The target is ribosomal protein S8 from Candidatus Nanohaloarchaea: MTNDTTASALNAIDNALKAGKQEAHLSPTSTTVRDTLLKLQEHTYIKVFEEVEDGRGDQFRVHLEDASINRIKPVKPNFFVGSDEYQKWEKRHLPARGFGDLIVTTPQGIMTHEEAREQNLGGRLLGYVY

The starting binder is a 120-residue nanobody: EVQLVESGGGLVQAGGSLRLSCAASGFTFSKNILYWYRQAPGKEREWVAAIGTGGGTKYADSVKGRFTISRDNSKNTVYLQMNSLKPEDTAVYYCNVLLRTSGGELVPYWGQGTQVTVSS

Modelled complex:
């Protein structure tokens, strides 16, 4: 098993939430983690995060006090999901029909499963949030 | 002592409106995401809407543009304004919160529900 910076980032957020912490610290940074955080922000799961330069690969600081997340988890392995197959994974990971989001990496970038479905894109499942 | 008590359901004609309320107690209301679900006879319970701690809202596709979730943290109350009601909206509507136990697990809490019946 090689490094999975994105899985580690999602777990770090979830662990910080379970511990009642005010922030999650995610290192090292990557474009995928940044794009995932931007998507979470766009969908109002988090309000703000900062990239903090430390000279060694930097880190993201995610403010959790105003976050609206009950659970956020990676899905491993990163299964490919066809554009018509999202319902199976929705039922498996999300608590109710139509609620929560699967996070998918697609040829057009990081998306929720609903965004990917609307664009008729398949992708690899990174995780879920609700 | 977590309690969620829904009210405001009733019988309404298609095209009409209702406003549901859910009074909450026994947890820190302002720090938690609140949800509305519904369950029609013979069907699975389905999610309707959510409102986050910062006020962000999300809606099921079947209700977008017709339903509005809101919250009043001073009254520990979450609301569902339902407009342009259709017979398909007939269901028992439930208020819900997910709370963490001391062990970190999420546990759902539900109200008793309020019946909404939309006649043609």
């Amino acid at each position: 098993m090689t490094n999975d910076t994105t899985a580690s980032a999602l777990n770090a957020i979830d662990n910080a939430l379970k511990a009642g912490k005010q922030e999650a610290h995610l290192s090292p940074t990557s474009t995928t983690v940044r794009d995932t955080l931007l998507k979470l922000q766009e969908h109002t799961y988090i309000k703000v995060f900062e990239e903090v330069e430390d000279g060694r690969g930097d880190q993201f600081r995610v403010h959790l006090e105003d976050a609206s997340i009950n659970r956020i988890k990676p899905v491993k392995p990163n299964f490919f999901v066809g554009s018509d197959e999202y319902q199976k994974w929705e039922k498996r990971h999300l608590p109710a029909r139509g609620f929560g989001d699967l996070i998918v990496t697609t040829p057009q970038g990081i998306m929720t499963h609903e965004e990917a479905r609307e664009q008729n894109l398949g992708g690899r499942l990174l995780g879920y949030v609700y | 002592e977590v309690q969620l008590v829904e009210s405001g359901g009733g019988l309404v004609q298609a095209g009409g409106s209702l406003r549901l309320s859910c009074a909450a107690s026994g947890f820190t209301f302002s720090k938690n995401i609140l949800y509305w679900y519904r369950q029609a006879p013979g069907k699975e319970r389905e999610w309707v809407a959510a409102i986050g701690t910062g006020g962000g809202t999300k809606y099921a596709d079947s209700v977008k543009g017709r339903f509005t979730i809101s919250r009043d943290n001073s009254k520990n109350t979450v609301y569902l304004q339902m407009n342009s009601l259709k017979p398909e909206d007939t269901a028992v509507y439930y208020c819900n919160v997910l709370l963490r136990t001391s062990g970190g697990e999420l546990v759902p809490y539900w109200g008793q529900g309020t019946q909404v019946t939309v006649s043609s």

Numbering runs sequentially along each chain, without an antibody scheme. All structures and binding effects here are computed, not measured in a laboratory.

The site includes the target's loop residues Tyr45, Ser68, Ile69 and Pro95 to Phe99, strand residues Asn70, Arg71, Lys73 and Tyr130, and helical Asp14 and Lys18. The nanobody meets it with all three binding loops (CDRs), while framework Tyr37 and Trp47 rest on the target's Ala96 to Phe99 stretch. Each mutant is compared with the parent sequence, the best design so far.

What is the impact of p.Arg100Ser, in CDR3, on binding strength? Predicted strength decreases. The binder's Arg100 lies against target Lys18 and hydrogen-bonds to the Asn70 backbone, despite the nearby positive charge of Arg71. The mutant has no reliable pose, perhaps because serine is too short to reach these partners.

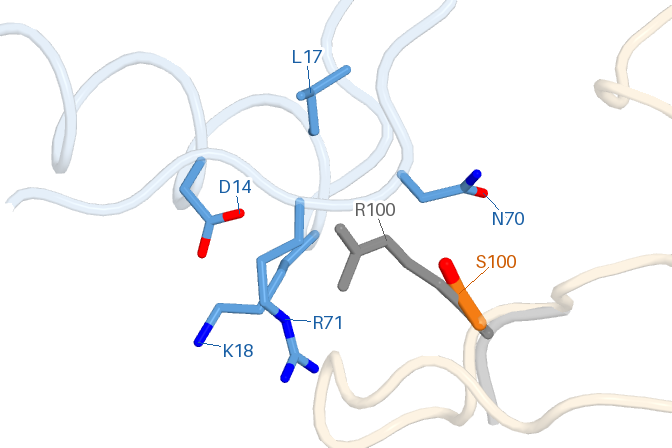
The p.Arg100Ser mutant overlaid on the parent's pose, with the old side chain gray, the new one orange, and target residues including Lys18, Asn70 and Arg71 blue. Here and below, any dashes link polar atoms that lie close in one sampled model; the discussion ignores those that don't recur across predictions.

Would p.Gly56Thr with p.Arg100Leu compromise the binder's hold? Yes, the hold is predicted to weaken. Gly56 in CDR2 only grazes target Thr44, and leucine at 100 cannot offer arginine's side-chain hydrogen bond. The mutant's placement is uncertain, and either edit could be responsible.

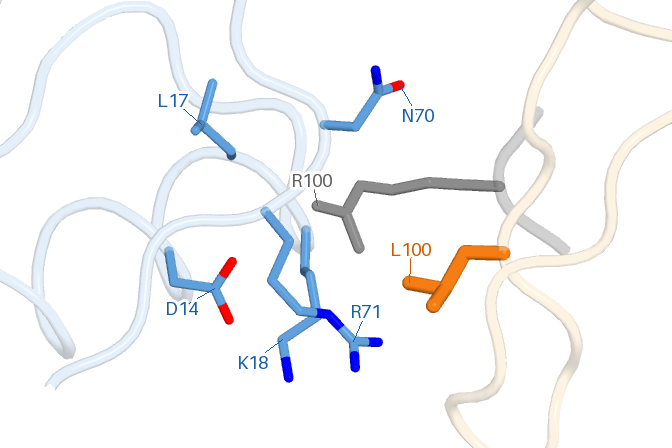
The p.Arg100Leu edit near target Lys18, Asn70 and Arg71.

Do p.Gly54His and p.Leu98Ile leave the target bound more firmly? No, less firmly in the model. Gly54 in CDR2 brushes target Ser68, while Leu98 in CDR3 nestles against Asn70 and Tyr130. No dependable pose emerges. Histidine's bulk or isoleucine's branching near the backbone might disturb the fit.

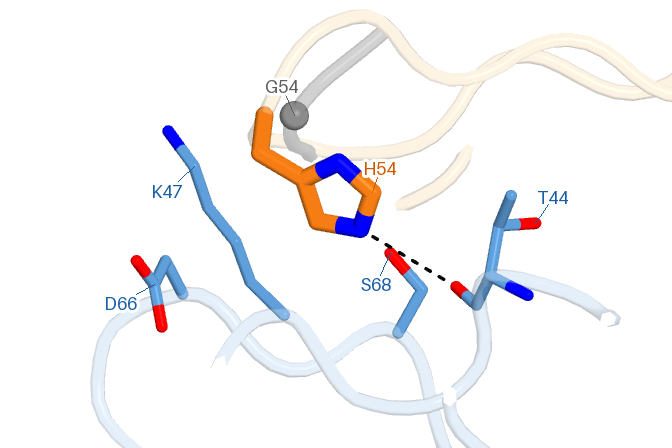
The p.Gly54His edit with target Thr44, Asp66 and Ser68.

How do p.Leu98Asn and p.Glu105Leu, both in CDR3, affect binding? Computed strength falls, and the binder cannot be placed with confidence. A polar amide may be a poor substitute for leucine against the ring of target Tyr130. The binder's Glu105 has no consistent target contact, but its replacement could still matter.

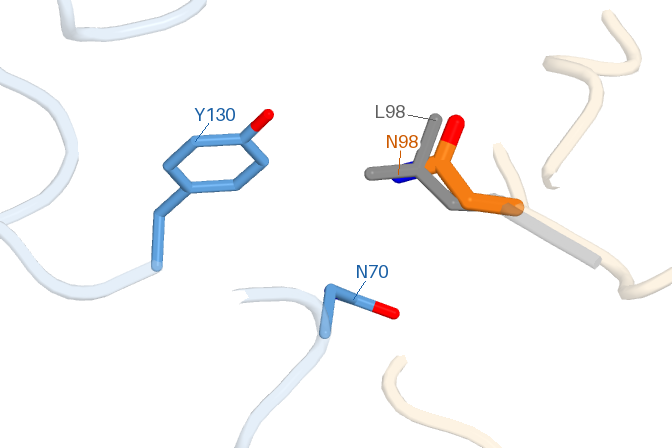
The p.Leu98Asn edit overlaid on the parent's pose, beside target Asn70 and Tyr130.

Is p.Gly104Ile likely to loosen the hold? Yes, a looser hold is expected. Gly104 in CDR3 scarcely reaches target Lys18, and the mutant lacks a trustworthy pose. So little contact explains little, though a branched, greasy side chain may suit neither the loop nor its charged surroundings.

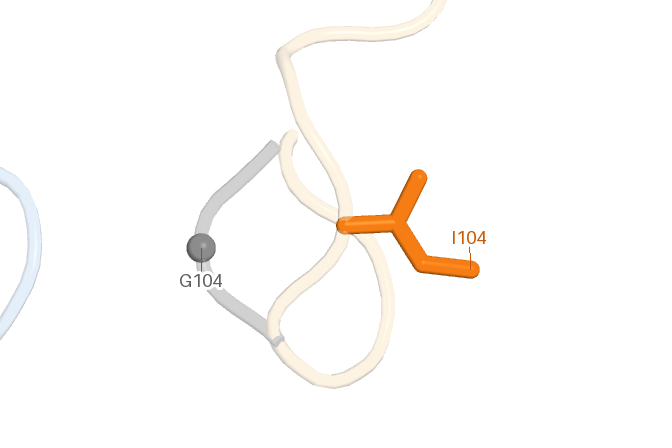
The p.Gly104Ile edit overlaid on the parent's pose, with no target residue near enough to draw.

Is the target held more firmly with p.Arg100Tyr and p.Gly104Arg? No, about as firmly, by prediction. Tyr100 keeps the packing on target Lys18, shedding both the hydrogen bond to Asn70 and the like-charge encounter with Arg71. Arg104, like glycine, only skims Lys18. The binder's Thr53 trades its bond to Ser68 for one to the Glu65 backbone. Given the serine and leucine results, position 100 may need reach more than charge. The parent sequence stays.

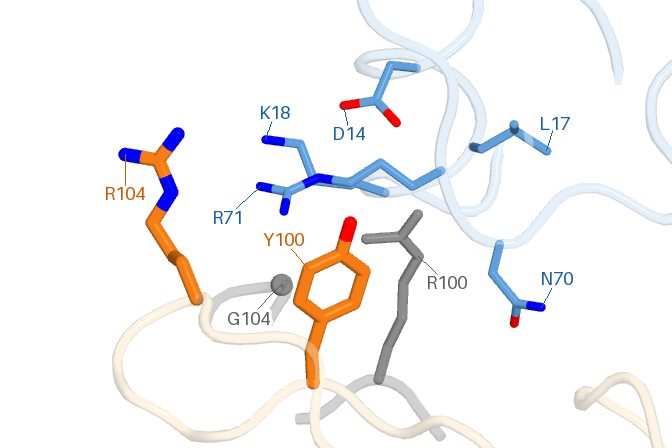
The p.Arg100Tyr and p.Gly104Arg edits with target Asp14, Lys18, Asn70 and Arg71.

What does p.Thr53Val, in CDR2, do to binding strength? Predicted strength increases. Threonine hydrogen-bonds to the backbone of target Ala67 and, through its own backbone, to Ser68. Valine has a similar shape without the hydroxyl and keeps only the Ser68 bond. The contacts do not explain the gain, though a hydroxyl can cost more to strip of water than its bond repays. This mutant becomes the parent sequence.

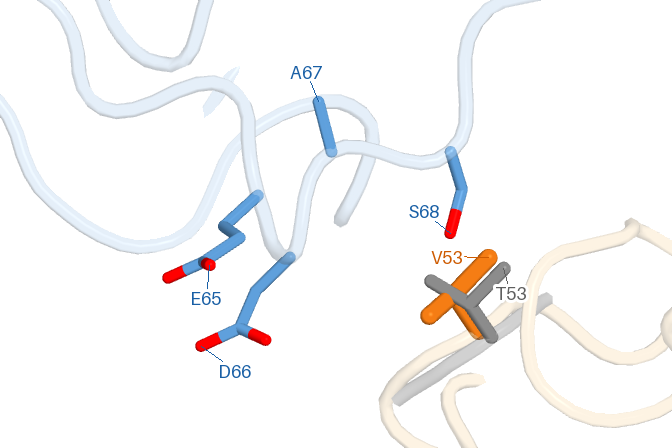
The p.Thr53Val edit beside target Glu65, Ala67 and Ser68.

Would p.Ile33Leu with p.Gly52Tyr weaken the grip? Yes, the modelled grip is far weaker. Ile33 in CDR1 sits against target Ser68 and Ile69, while Gly52 in CDR2 hardly meets Ser68. The mutant finds no convincing pose. Reshaping one side chain and adding a large ring nearby may crowd this patch.

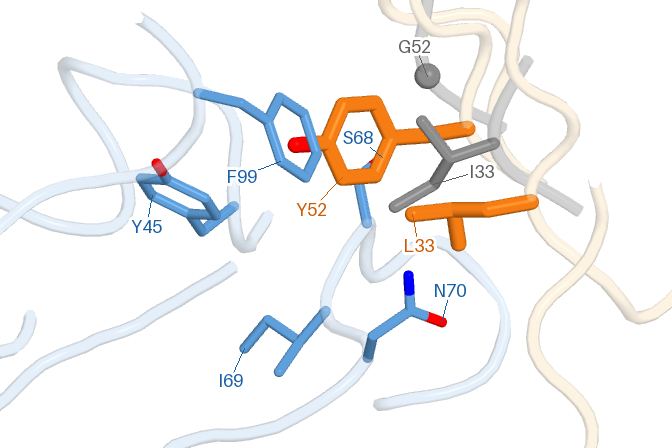
The p.Gly52Tyr and p.Ile33Leu edits with target Tyr45, Ser68, Ile69 and Phe99.

Does p.Tyr35Arg, in CDR1, bind the target more firmly? No, much less firmly in the prediction. The binder's Tyr35 hydrogen-bonds to target Asn70 and leans on Phe99. With arginine the pose is unresolved, plausibly because a charged group is costly to bury beside that hydrophobic ring.

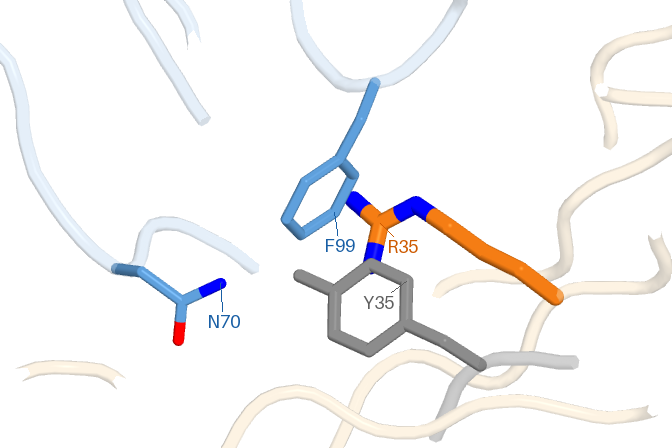
The p.Tyr35Arg edit near target Asn70 and Phe99.

What effect do p.Ile33Ser and p.Leu106Met have on binding? Computed strength drops sharply, with no reliable pose. Serine removes most of the nonpolar surface that Ile33 presents to target Ser68 and Ile69. Methionine is more flexible than Leu106, which lies along Asn70 and Arg71 from CDR3. Either could loosen the packing.

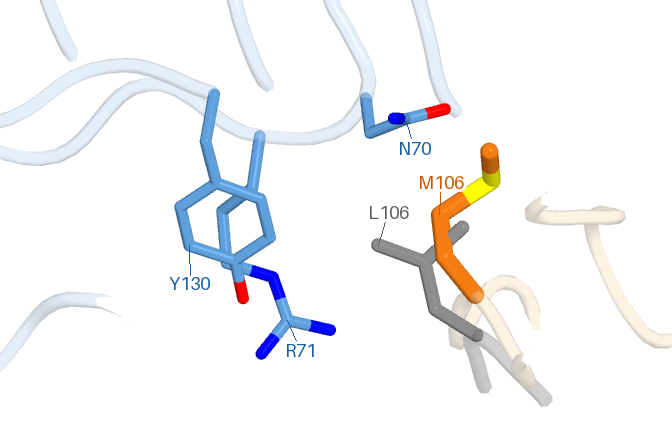
The p.Leu106Met edit overlaid on the parent's pose, with target Asn70, Arg71 and Tyr130.

Would p.Tyr35Met with p.Gly52Tyr compromise the hold? Unlikely; the hold is predicted to tighten greatly. Met35 gives up the hydrogen bond to target Asn70 but stays on Phe99, and Tyr52 packs against Tyr45 and Ser68, where glycine offered almost nothing. The binder's Ala50 now meets Phe99, Trp47 reaches Ala96, and Lys31 bonds to the Glu65 backbone, while Ile33 leaves Ile69.

Tyr52 fared badly alongside Leu33 and Tyr35, so its neighbours seem to matter, and the slimmer methionine may make room for it. Both edits enter the parent sequence.

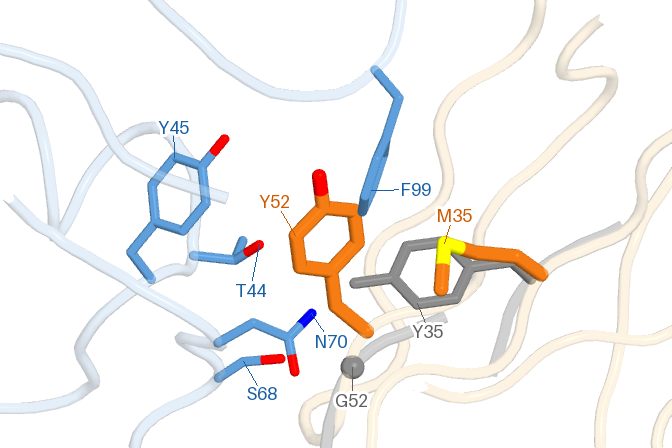
The p.Gly52Tyr and p.Tyr35Met edits with target Tyr45, Ser68, Asn70 and Phe99.

Do p.Met35Tyr and p.Tyr52Leu leave the target more firmly bound? No, far less firmly in the model. Tyr35 recovers its bond to target Asn70, and the binder's Lys58 gains one to the His43 backbone. However, Leu52 touches Ser68 without reaching Tyr45, and the binder loses the contacts of Lys31 with Glu65, Trp47 with Ala96, and Val53's packing on Ser68. The added hydrogen bonds apparently cannot offset these losses.

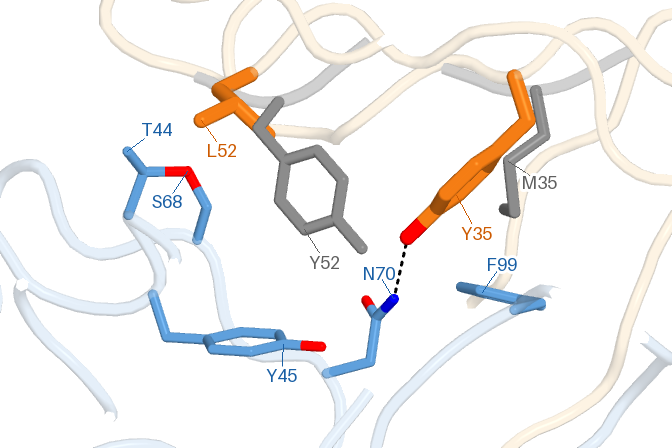
The p.Tyr52Leu and p.Met35Tyr edits with target Tyr45, Ser68, Asn70 and Phe99.

What is the impact of p.Ile33Leu with p.Gly104Asp? Predicted strength rises greatly, and the pose shifts. Asp104 forms salt bridges with target Lys18, Arg71 and Lys73, plus a backbone hydrogen bond to Arg71. This positive cluster plausibly outweighs the nearby negative Asp14, and neither isoleucine nor arginine could complement it.

Leu33 keeps isoleucine's contact with target Phe99 but exchanges Ser68 for Asn70. The binder's Tyr52 moves from Tyr45 onto Ile69 and Tyr130, and Lys58 bonds to the His43 backbone, while the bonds from Lys31 to Glu65 and Val53 to Ser68 disappear. Neither edit can take sole credit, and both join the parent sequence.

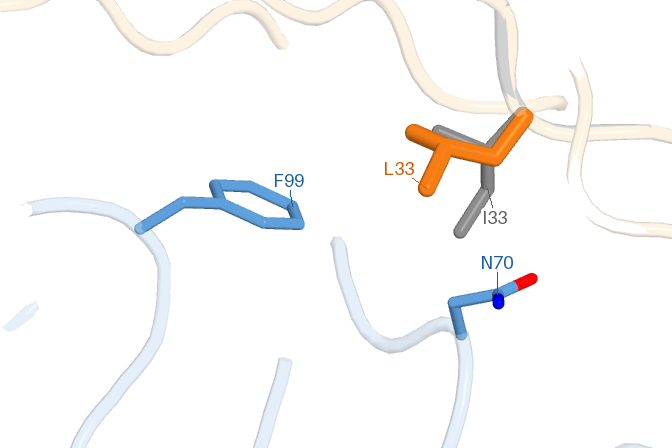
The p.Ile33Leu edit near target Asn70 and Phe99, with the previous binder overlaid on the new pose.

Are p.Leu33Ile and p.Tyr52Ile likely to undermine the hold? Yes, severely, according to the prediction. Ile33 moves from target Asn70 and Phe99 to Ser68 and Ile69. Ile52 retains Ser68 but misses Ile69, Phe99 and Tyr130, and the binder's Trp47 leaves Ala96. The binder's Leu98 regains Asn70 and Tyr130, and Arg100 pairs with Asp14, but these seem not to make up for the thinner packing around Phe99.

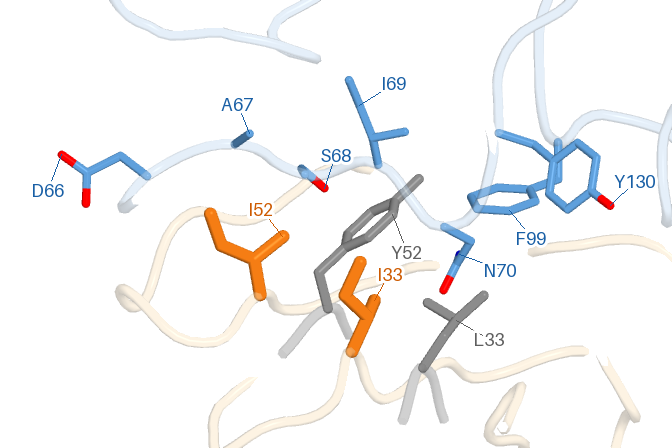
The p.Tyr52Ile and p.Leu33Ile edits with target Ser68, Ile69, Asn70, Phe99 and Tyr130.

Does p.Tyr52Ser give a firmer hold on the target? No, the expected hold is far weaker, and the pose becomes uncertain. Serine has a hydroxyl but lacks the ring that spans target Ser68, Ile69, Phe99 and Tyr130. Made alone, this edit shows that the parent sequence depends on Tyr52, probably for its broad surface, consistent with the leucine and isoleucine results.

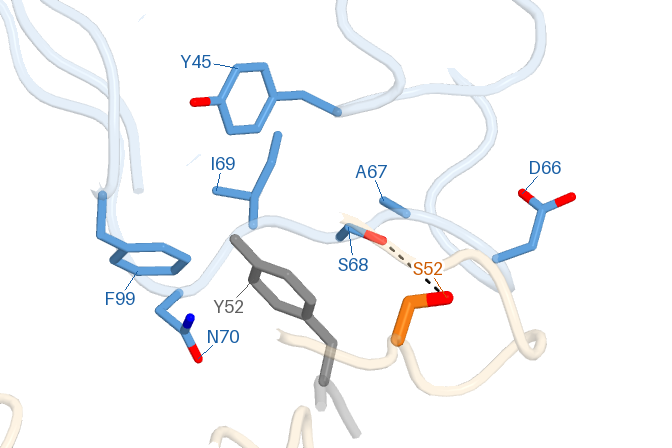
The p.Tyr52Ser edit with target Ser68, Ile69, Asn70 and Phe99.

The best design overall carries p.Ile33Leu, p.Tyr35Met, p.Gly52Tyr, p.Thr53Val and p.Gly104Asp, and is predicted to bind far better than the start, with a confidently modelled interface: EVQLVESGGGLVQAGGSLRLSCAASGFTFSKNLLMWYRQAPGKEREWVAAIYVGGGTKYADSVKGRFTISRDNSKNTVYLQMNSLKPEDTAVYYCNVLLRTSGDELVPYWGQGTQVTVSS

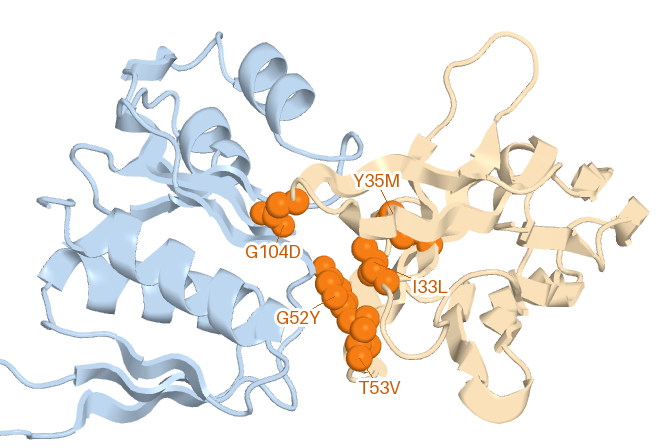
The final complex, with the target pale blue, the binder pale orange, and side chains that differ from the start as orange spheres.

The predictions favor a nonpolar cradle for target Phe99, built from the binder's Leu33, Met35, Trp47, Ala50 and Tyr52, with Tyr37 and Trp47 covering Ala96. Position 52 appears to need a large ring reaching Ile69 and Tyr130, accompanied by methionine at 35. Valine is preferred to threonine at 53. At the polar edges, they favor an acid at 104 facing target Lys18, Arg71 and Lys73, and a long side chain at 100 against Lys18. The binder's Lys58 stays against target His43, Thr44 and Tyr45, Leu98 against Pro95, and Leu106 against Arg71 and Tyr130.

They disfavor arginine at 35, serine at 100, isoleucine at 104, and shrinking Tyr52 once it is accommodated. Serine at 33 and replacing either leucine at 98 or 106 also look unpromising, though these occur only in paired edits. Around Phe99, the predictions favor side chains that fit together over keeping every hydrogen bond.